# Designing a minibinder for a Faecalibacillus DUF3846 protein

The target is a DUF3846 domain-containing protein from Faecalibacillus.

Target sequence: MKILIKHPETKPEELEILKLDLQNLSALLECWDIEVIKRPPFDELDIIILADGDGKLRDKQYNFEMWHGGIDKTVLVGTVLFVGINKQDQWIGLSNEQINFVKESFK

Starting binder: MTFEEALAEIRRRYEDLKEELRAEGGLSDLQLLRAMRRFLDAIFKELGVKEEDHREIRQVMFRELIRFSQENQ

Backbone model:
């Protein structure tokens, strides 16, 4: 199945993964405490963002930010993943449409 | 309370959480993550766990959650 991985200072890259579980995601994110970010515009397309929940306290490198209006923003540091979500709250691979949307958001 | 005392009590209460999660069954890894986060937030507040210990305790307990998830797949 395909997901997207985005390192600081890079564009999102496709990653083929055999299994989306806590162990594999923890290894990719280099953290134990995974933060789940479900915010527009991505959550409207069943895309969620996974990041290091402790990344700011660990001084990980700035990746990108999302503005939600006014002073409300989400700042992400370190490696970030984009994964799909189904109605059963299971992590799933991304569709081609979802991949294209994320890539267009960072062109 | 010391870090060791806090962690020991949290591990003790985590045994009860595991029984609840097993009894519910069919929980996704996202649902397990949410359950652990809620559990730790509540216990940190109840026990008055020192803020300086929160990060390391979270790291320990999320490692335990990964183990639990693998055993119950």
């Amino acid at each position: 199945m395909k997901i997207l991985i985005k390192h600081p200072e890079t564009k999102p890259e496709e990653l083929e993964i055999l299994k989306l579980d806590l162990q594999n995601l923890s290894a990719l994110l280099e953290c134990w405490d995974i933060e789940v970010i479900k915010r527009p515009p991505f959550d409207e397309l069943d895309i969620i963002i996974l990041a290091d929940g402790d990344g700011k306290l660990r001084d990980k490198q700035y990746n990108f930010e999302m503005w939600h209006g006014g002073i409300d923003k989400t700042v992400l540091v370190g490696t970030v993943l984009f994964v799909g979500i189904n109605k059963q709250d299971q992590w799933i691979g991304l569709s081609n449409e979802q991949i294209n949307f994320v890539k267009e958001s960072f062109k | 309370m010391t870090f060791e005392e806090a962690l020991a009590e949290i591990r003790r209460r985590y045994e009860d959480l595991k029984e609840e999660l097993r009894a519910e069954g069919g929980l996704s890894d996202l649902q397990l993550l949410r359950a652990m986060r809620r559990f730790l937030d509540a216990i940190f507040k109840e026990l008055g766990v020192k803020e300086e210990d929160h990060r390391e305790i979270r790291q320990v307990m999320f490692r335990e959650l990964i183990r639990f998830s693998q055993e119950n797949q």

All structures and binding changes here are predictions from a computational model, not measurements.

## Step 1: S28T

Binder loop residue S28 hydrogen-bonds to the backbone of target D89 and rests against target Q90. What does threonine do here?

Result: Predicted binding is essentially unchanged, and the starting design remains the running best. T28 keeps both contacts and adds packing against target D89. Its hydroxyl probably does the same job as serine's.

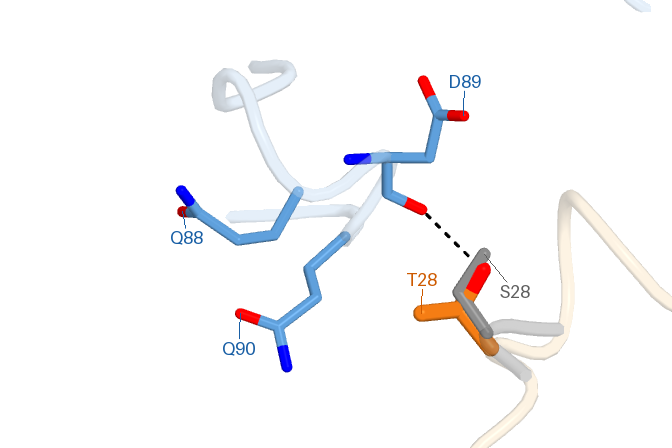
S28T near target Q88, D89 and Q90, with the old side chain gray, the new one orange and target residues blue. In every panel, a dashed line is a polar contact in that particular model; the text follows the consensus of the predictions, so the two can differ.

## Step 2: R37V/R55M/L65K

In binder helix 2, R37 forms a salt bridge with target D33 and hydrogen-bonds to the target's I34 backbone. In helix 3, R55 touches target D54 and L57, and L65 touches target L22. What if all three change?

Result: A large predicted loss, with no reliable placement of the binder. Adding charge beside hydrophobic target L22 may contribute, but the substitutions' effects cannot be separated.

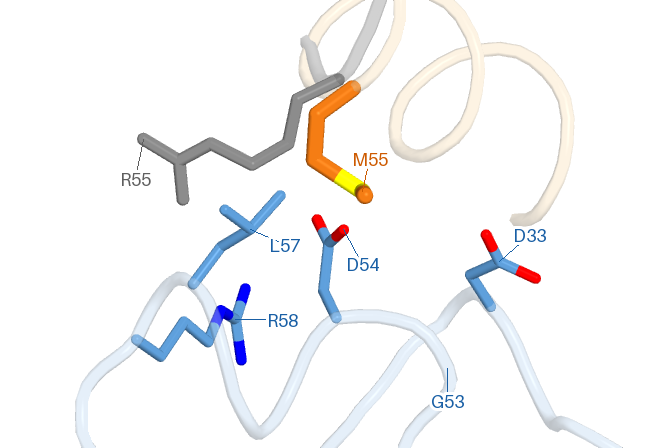
R55M, overlaid on the earlier pose, with target D33, G53, D54, L57 and R58.

## Step 3: M36G

Binder M36, in helix 2, has no consistent target contact. How does glycine fare?

Result: The substitution brings a predicted loss. G36 also stays clear of the target, but binder Q59 loses contact with target W32, and binder L65 with target L22. Flexible glycine may weaken the helical framework supporting them.

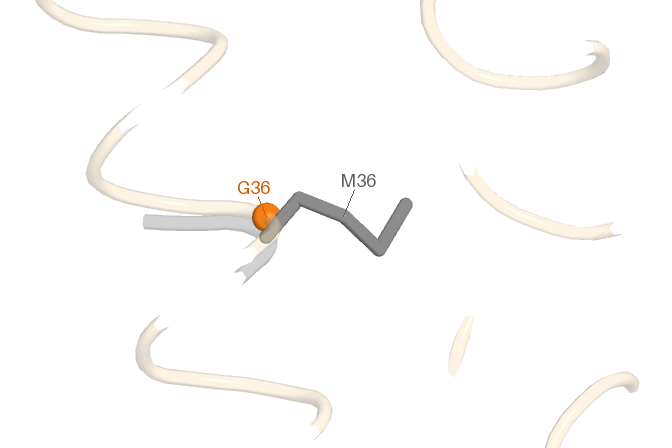
M36G, with no target residue near enough to draw.

## Step 4: D41K/S69A/Q70A

Binder D41, in helix 2, makes no lasting target contact. In helix 3, S69 grazes target L22 and Q70 hydrogen-bonds to target Q23. What comes of a charge reversal and two alanines?

Result: A predicted gain makes this the running best, carrying all three forward. K41 does not engage the target, the alanines only brush it, and both the hydrogen bond and binder L65's contact with target L22 disappear. The contacts do not explain the gain; alanine's preference for helices might help.

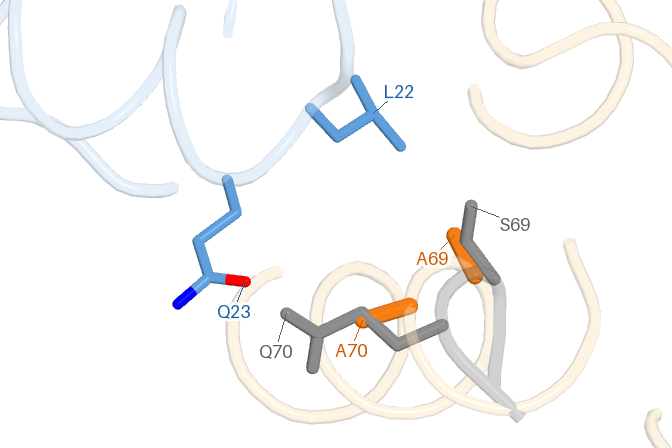
Q70A and S69A beside target L22 and Q23.

## Step 5: L30A

Binder L30, in helix 2, lies against target V36, D89 and W91. What happens when it shrinks?

Result: There is no clear predicted change, so leucine stays. A30 reaches only target W91, and binder S28, R58 and Q59 each lose a polar contact. New packing by binder D29 and L65 may compensate.

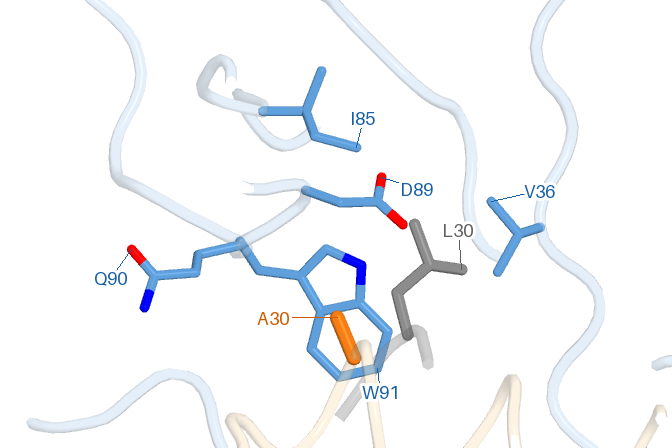
L30A among target V36, I85, D89, Q90 and W91.

## Step 6: R37S

Binder R37 links helix 2 to target D33 and the target's I34 backbone. How does a short serine compare?

Result: Predicted binding holds level, and the running best stands. S37 makes neither contact, and binder R58 and Q59 lose their bonds to target D54. These polar interactions may offer little net benefit, since water competes for them.

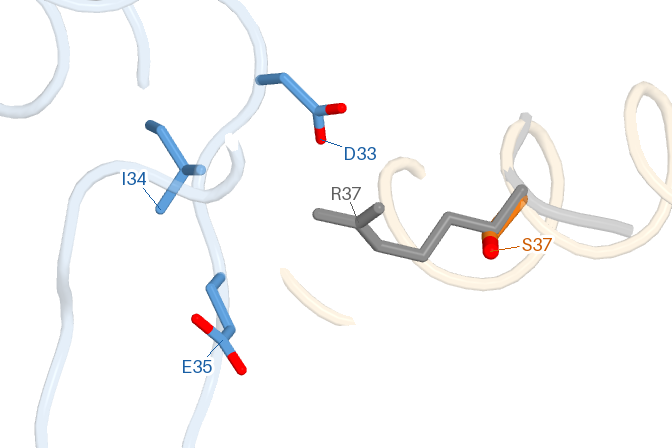
R37S with target D33, I34 and E35.

## Step 7: D29M

Early in helix 2, binder D29 hydrogen-bonds to the backbone of target L22 and nestles against target L22 and W91. What does methionine bring?

Result: The predicted loss is large, and the model finds no dependable bound arrangement. Methionine probably cannot replace the hydrogen bond made by aspartate's compact carboxylate.

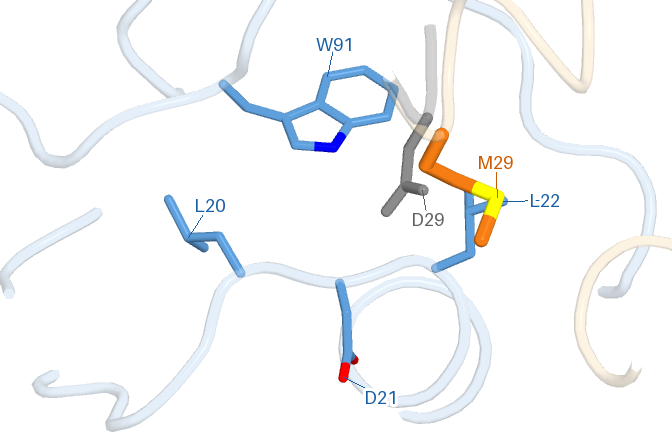
D29M, overlaid on the earlier pose, with target L20, D21, L22 and W91.

## Step 8: D29I/L30R/A69F

Binder D29 bonds to the target's L22 backbone, while binder L30 covers target V36, D89 and W91. In helix 3, A69 skims target L22. How do isoleucine, arginine and phenylalanine fare in their places?

Result: Together they give a large predicted loss and an uncertain binding position. Removing aspartate is a plausible cause, as in step 7, though either bulky newcomer could also interfere.

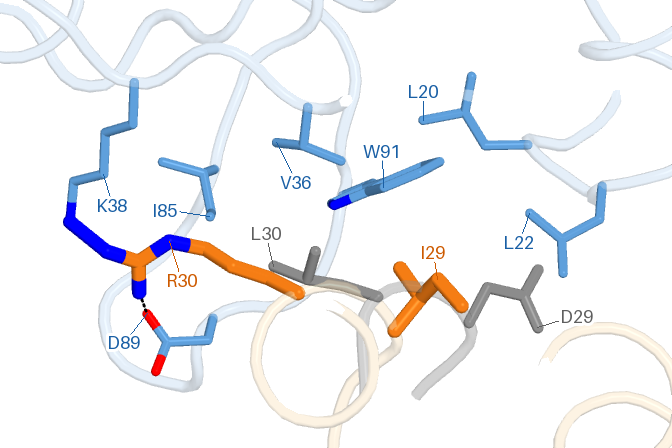
L30R and D29I with target L20, L22, V36, K38, I85, D89 and W91.

## Step 9: S28L/F62N/R63Y

Binder S28 bonds to the target's D89 backbone. In helix 3, F62 meets target W32 and D33, and R63 also meets target W32. What follows from changing both regions?

Result: A large predicted loss follows, leaving no trustworthy contacts to inspect. Leucine lacks serine's hydroxyl and asparagine lacks phenylalanine's ring, so two attachment points may weaken at once.

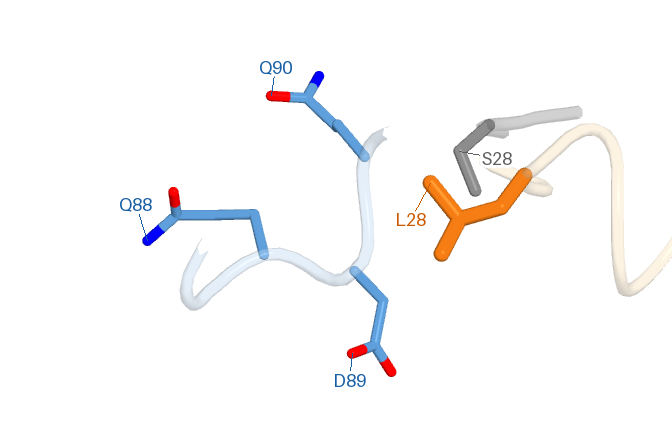
S28L near target Q88, D89 and Q90.

## Step 10: R37K

Binder R37 pairs with target D33 and bonds to the target's I34 backbone. Does the kind of positive side chain matter?

Result: Lysine gives a predicted gain and joins the running best. It keeps both interactions, while binder D29 gains packing against target D21, and binder L65 against target L22. Since serine is tolerated here, the benefit may reflect a better overall fit more than a need for charge.

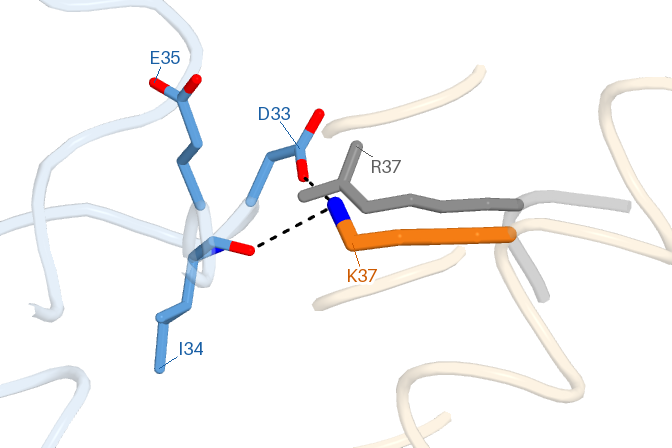
R37K with target D33, I34 and E35.

## Step 11: Y14F/S28T/L32I

Binder Y14 in helix 1 and L32 in helix 2 lack regular target contacts, while S28 engages target D89 and Q90. What do three conservative substitutions do?

Result: The prediction is about even, and none is retained. T28 again keeps the backbone hydrogen bond, and F14 and I32 remain off the interface. Binder R58 and L65 each lose a contact, apparently at little net cost.

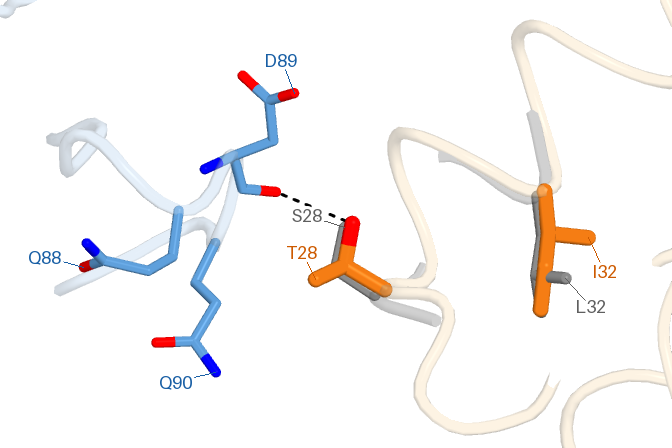
S28T and L32I with target Q88, D89 and Q90.

## Step 12: D29R/R58D/R63K

Binder D29 sits against target D21, L22 and W91. In helix 3, binder R58 forms salt bridges with target D33 and D54, and R63 touches target W32. What if two charges reverse and R63 becomes lysine?

Result: The model predicts a large loss and cannot settle on a complex. Binder D58 may repel the target's aspartates, and R29 probably forfeits the backbone hydrogen bond.

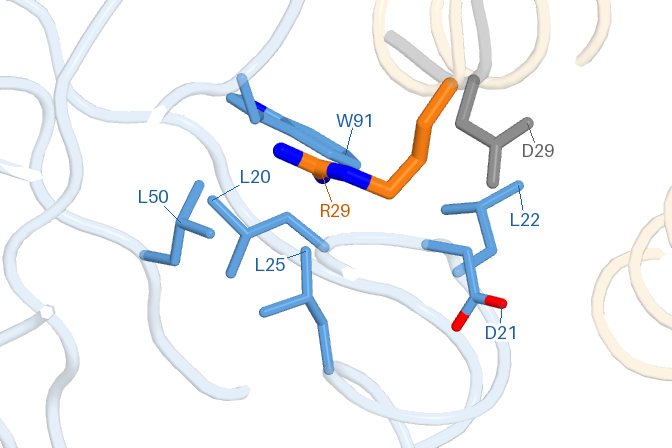
D29R, overlaid on the earlier pose, with target L20, D21, L22, L25, L50 and W91.

## Step 13: E56R

Binder E56, in helix 3, has no persistent target partner. Does reversing its charge matter?

Result: Neither gain nor loss is predicted, so E56 stays. Arginine finds no partner either, which probably explains the tolerance.

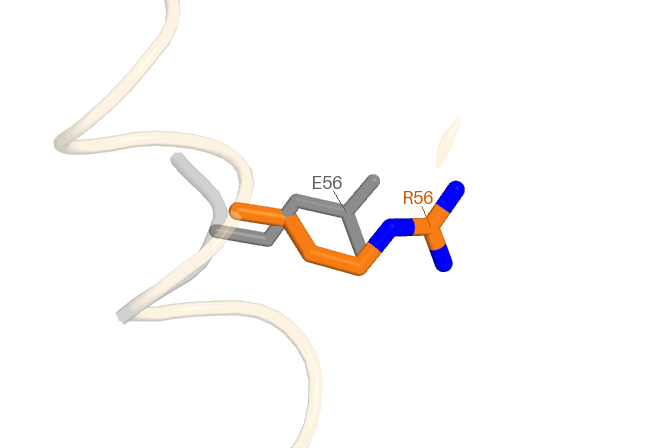
E56R, with no target residue close enough to show.

## Step 14: L33Y/R63Y/I66S

Binder L33, in helix 2, fits against target L22, I34 and W91. In helix 3, R63 touches target W32, and I66 touches target L22, Q23 and W32. How do three hydroxyl-bearing side chains fare?

Result: They produce a large predicted loss, with the binder's position unresolved. Tyrosine may crowd the space around binder position 33, while S66 offers much less hydrophobic surface.

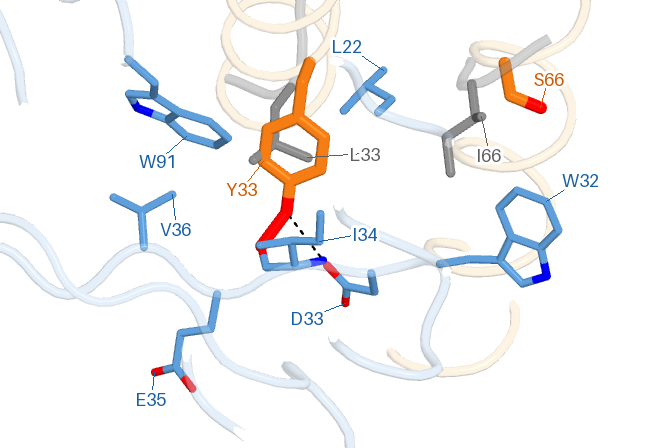
L33Y and I66S with target L22, W32, D33, I34, E35, V36 and W91.

## Step 15: D29G/Q31R/A69V

In binder helix 2, D29 bonds to the target's L22 backbone and Q31 leans on target D89. Binder A69 lightly touches target L22. What is the combined effect of replacing them?

Result: The outcome is a large predicted loss without a credible bound structure. Every tested replacement of D29 accompanies such a loss, suggesting its hydrogen bond matters, although only step 7 isolates that position.

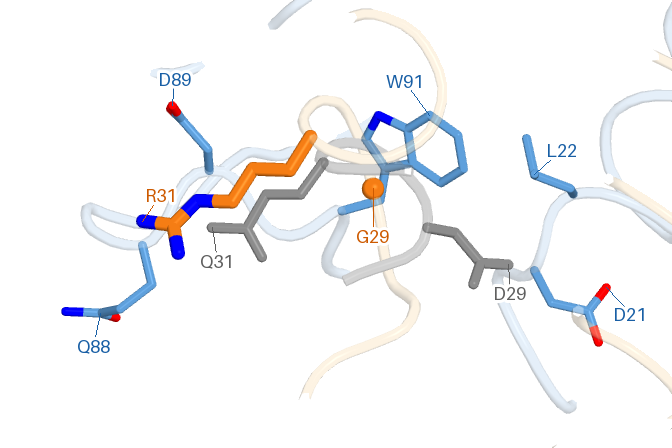
D29G and Q31R with target D21, L22, Q88, D89 and W91.

## Step 16: L33F

Binder L33 occupies the hydrophobic patch of target L22, I34 and W91. What does a larger, aromatic side chain do?

Result: Phenylalanine causes a large predicted loss. It keeps those partners and reaches target V36, but its neighbors' contacts shift. Binder D29 loses target W91 and approaches negatively charged target D21, L30 trades target V36 for Q90, and Q31 loses target D89. The ring probably takes up too much room.

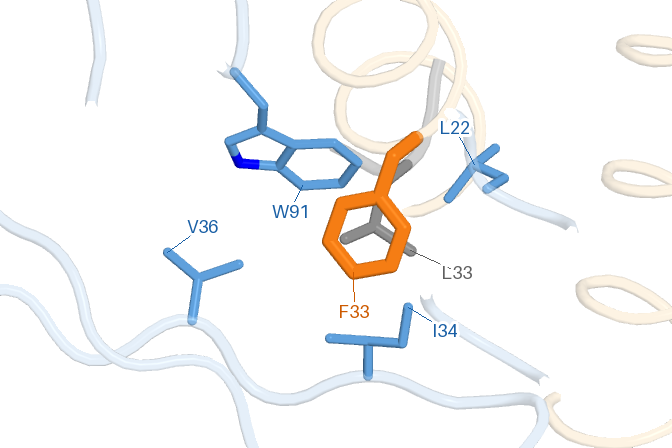
L33F among target L22, I34, V36 and W91.

## Step 17: S28V/L33Q/F62V

Binder S28 bonds to the target's D89 backbone, L33 fills the hydrophobic patch, and F62 lies on target W32 and D33. How do two valines and a glutamine compare?

Result: A large loss is predicted, and no convincing interface emerges. The missing hydroxyl, a polar group in the patch and the removed ring could each contribute.

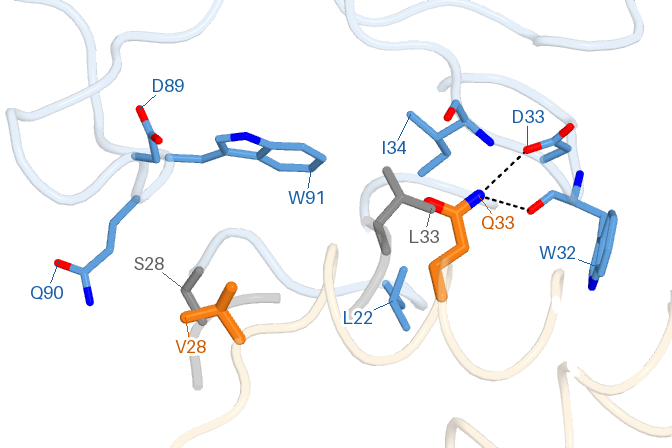
L33Q and S28V with target L22, W32, D33, I34, D89, Q90 and W91.

## Step 18: F62Q

Binder F62 presents its ring to target W32 and D33. What happens with polar glutamine?

Result: This substitution yields a large predicted loss. Q62 keeps both partners and even adds hydrogen bonds to target D33 and the target's I34 backbone, while binder L30 reaches target I85. These additions probably cannot replace aromatic packing against tryptophan, which also fits the losses in variants containing N62 or V62.

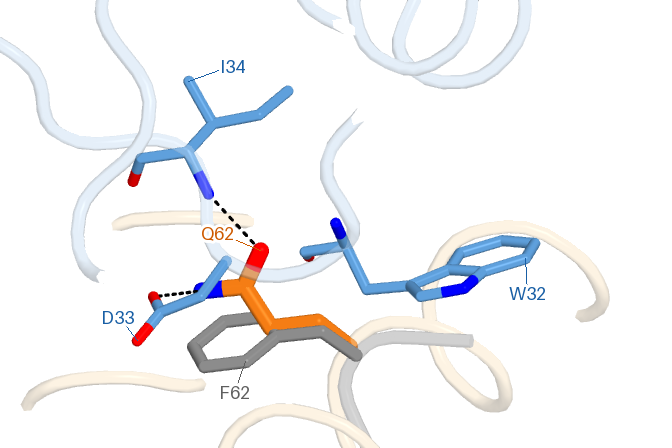
F62Q beside target W32, D33 and I34.

## Which design is best overall?

The step 10 design, carrying R37K/D41K/S69A/Q70A, shows a large predicted gain over the start and has a confidently modelled interface.

Final binder: MTFEEALAEIRRRYEDLKEELRAEGGLSDLQLLRAMKRFLKAIFKELGVKEEDHREIRQVMFRELIRFAAENQ

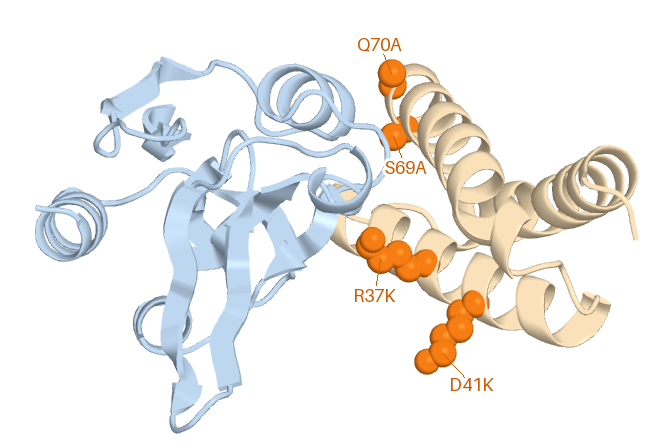
The final complex, with the target pale blue, the binder pale orange and side chains that differ from the start as orange spheres.

## What does this target want from a binder?

The predictions most clearly favor three binder residues: aspartate at 29 to hydrogen-bond with the target's L22 backbone, leucine at 33 to fit against target L22, I34 and W91, and phenylalanine at 62 to cover target W32. Binder R63 and I66 also touch that tryptophan, but neither is tested alone.

At binder position 37, facing target D33, the model prefers lysine to arginine or serine. Position 28 accepts serine or threonine, both able to bond to the target's D89 backbone, and position 30 accepts leucine or alanine. Binder K41, A69 and A70 are favored as a group.

The predictions argue against replacing binder D29, putting an aromatic ring at 33, making 62 polar or placing glycine at 36 within the helix. They favor side chains of suitable size and chemistry over those that simply add contacts.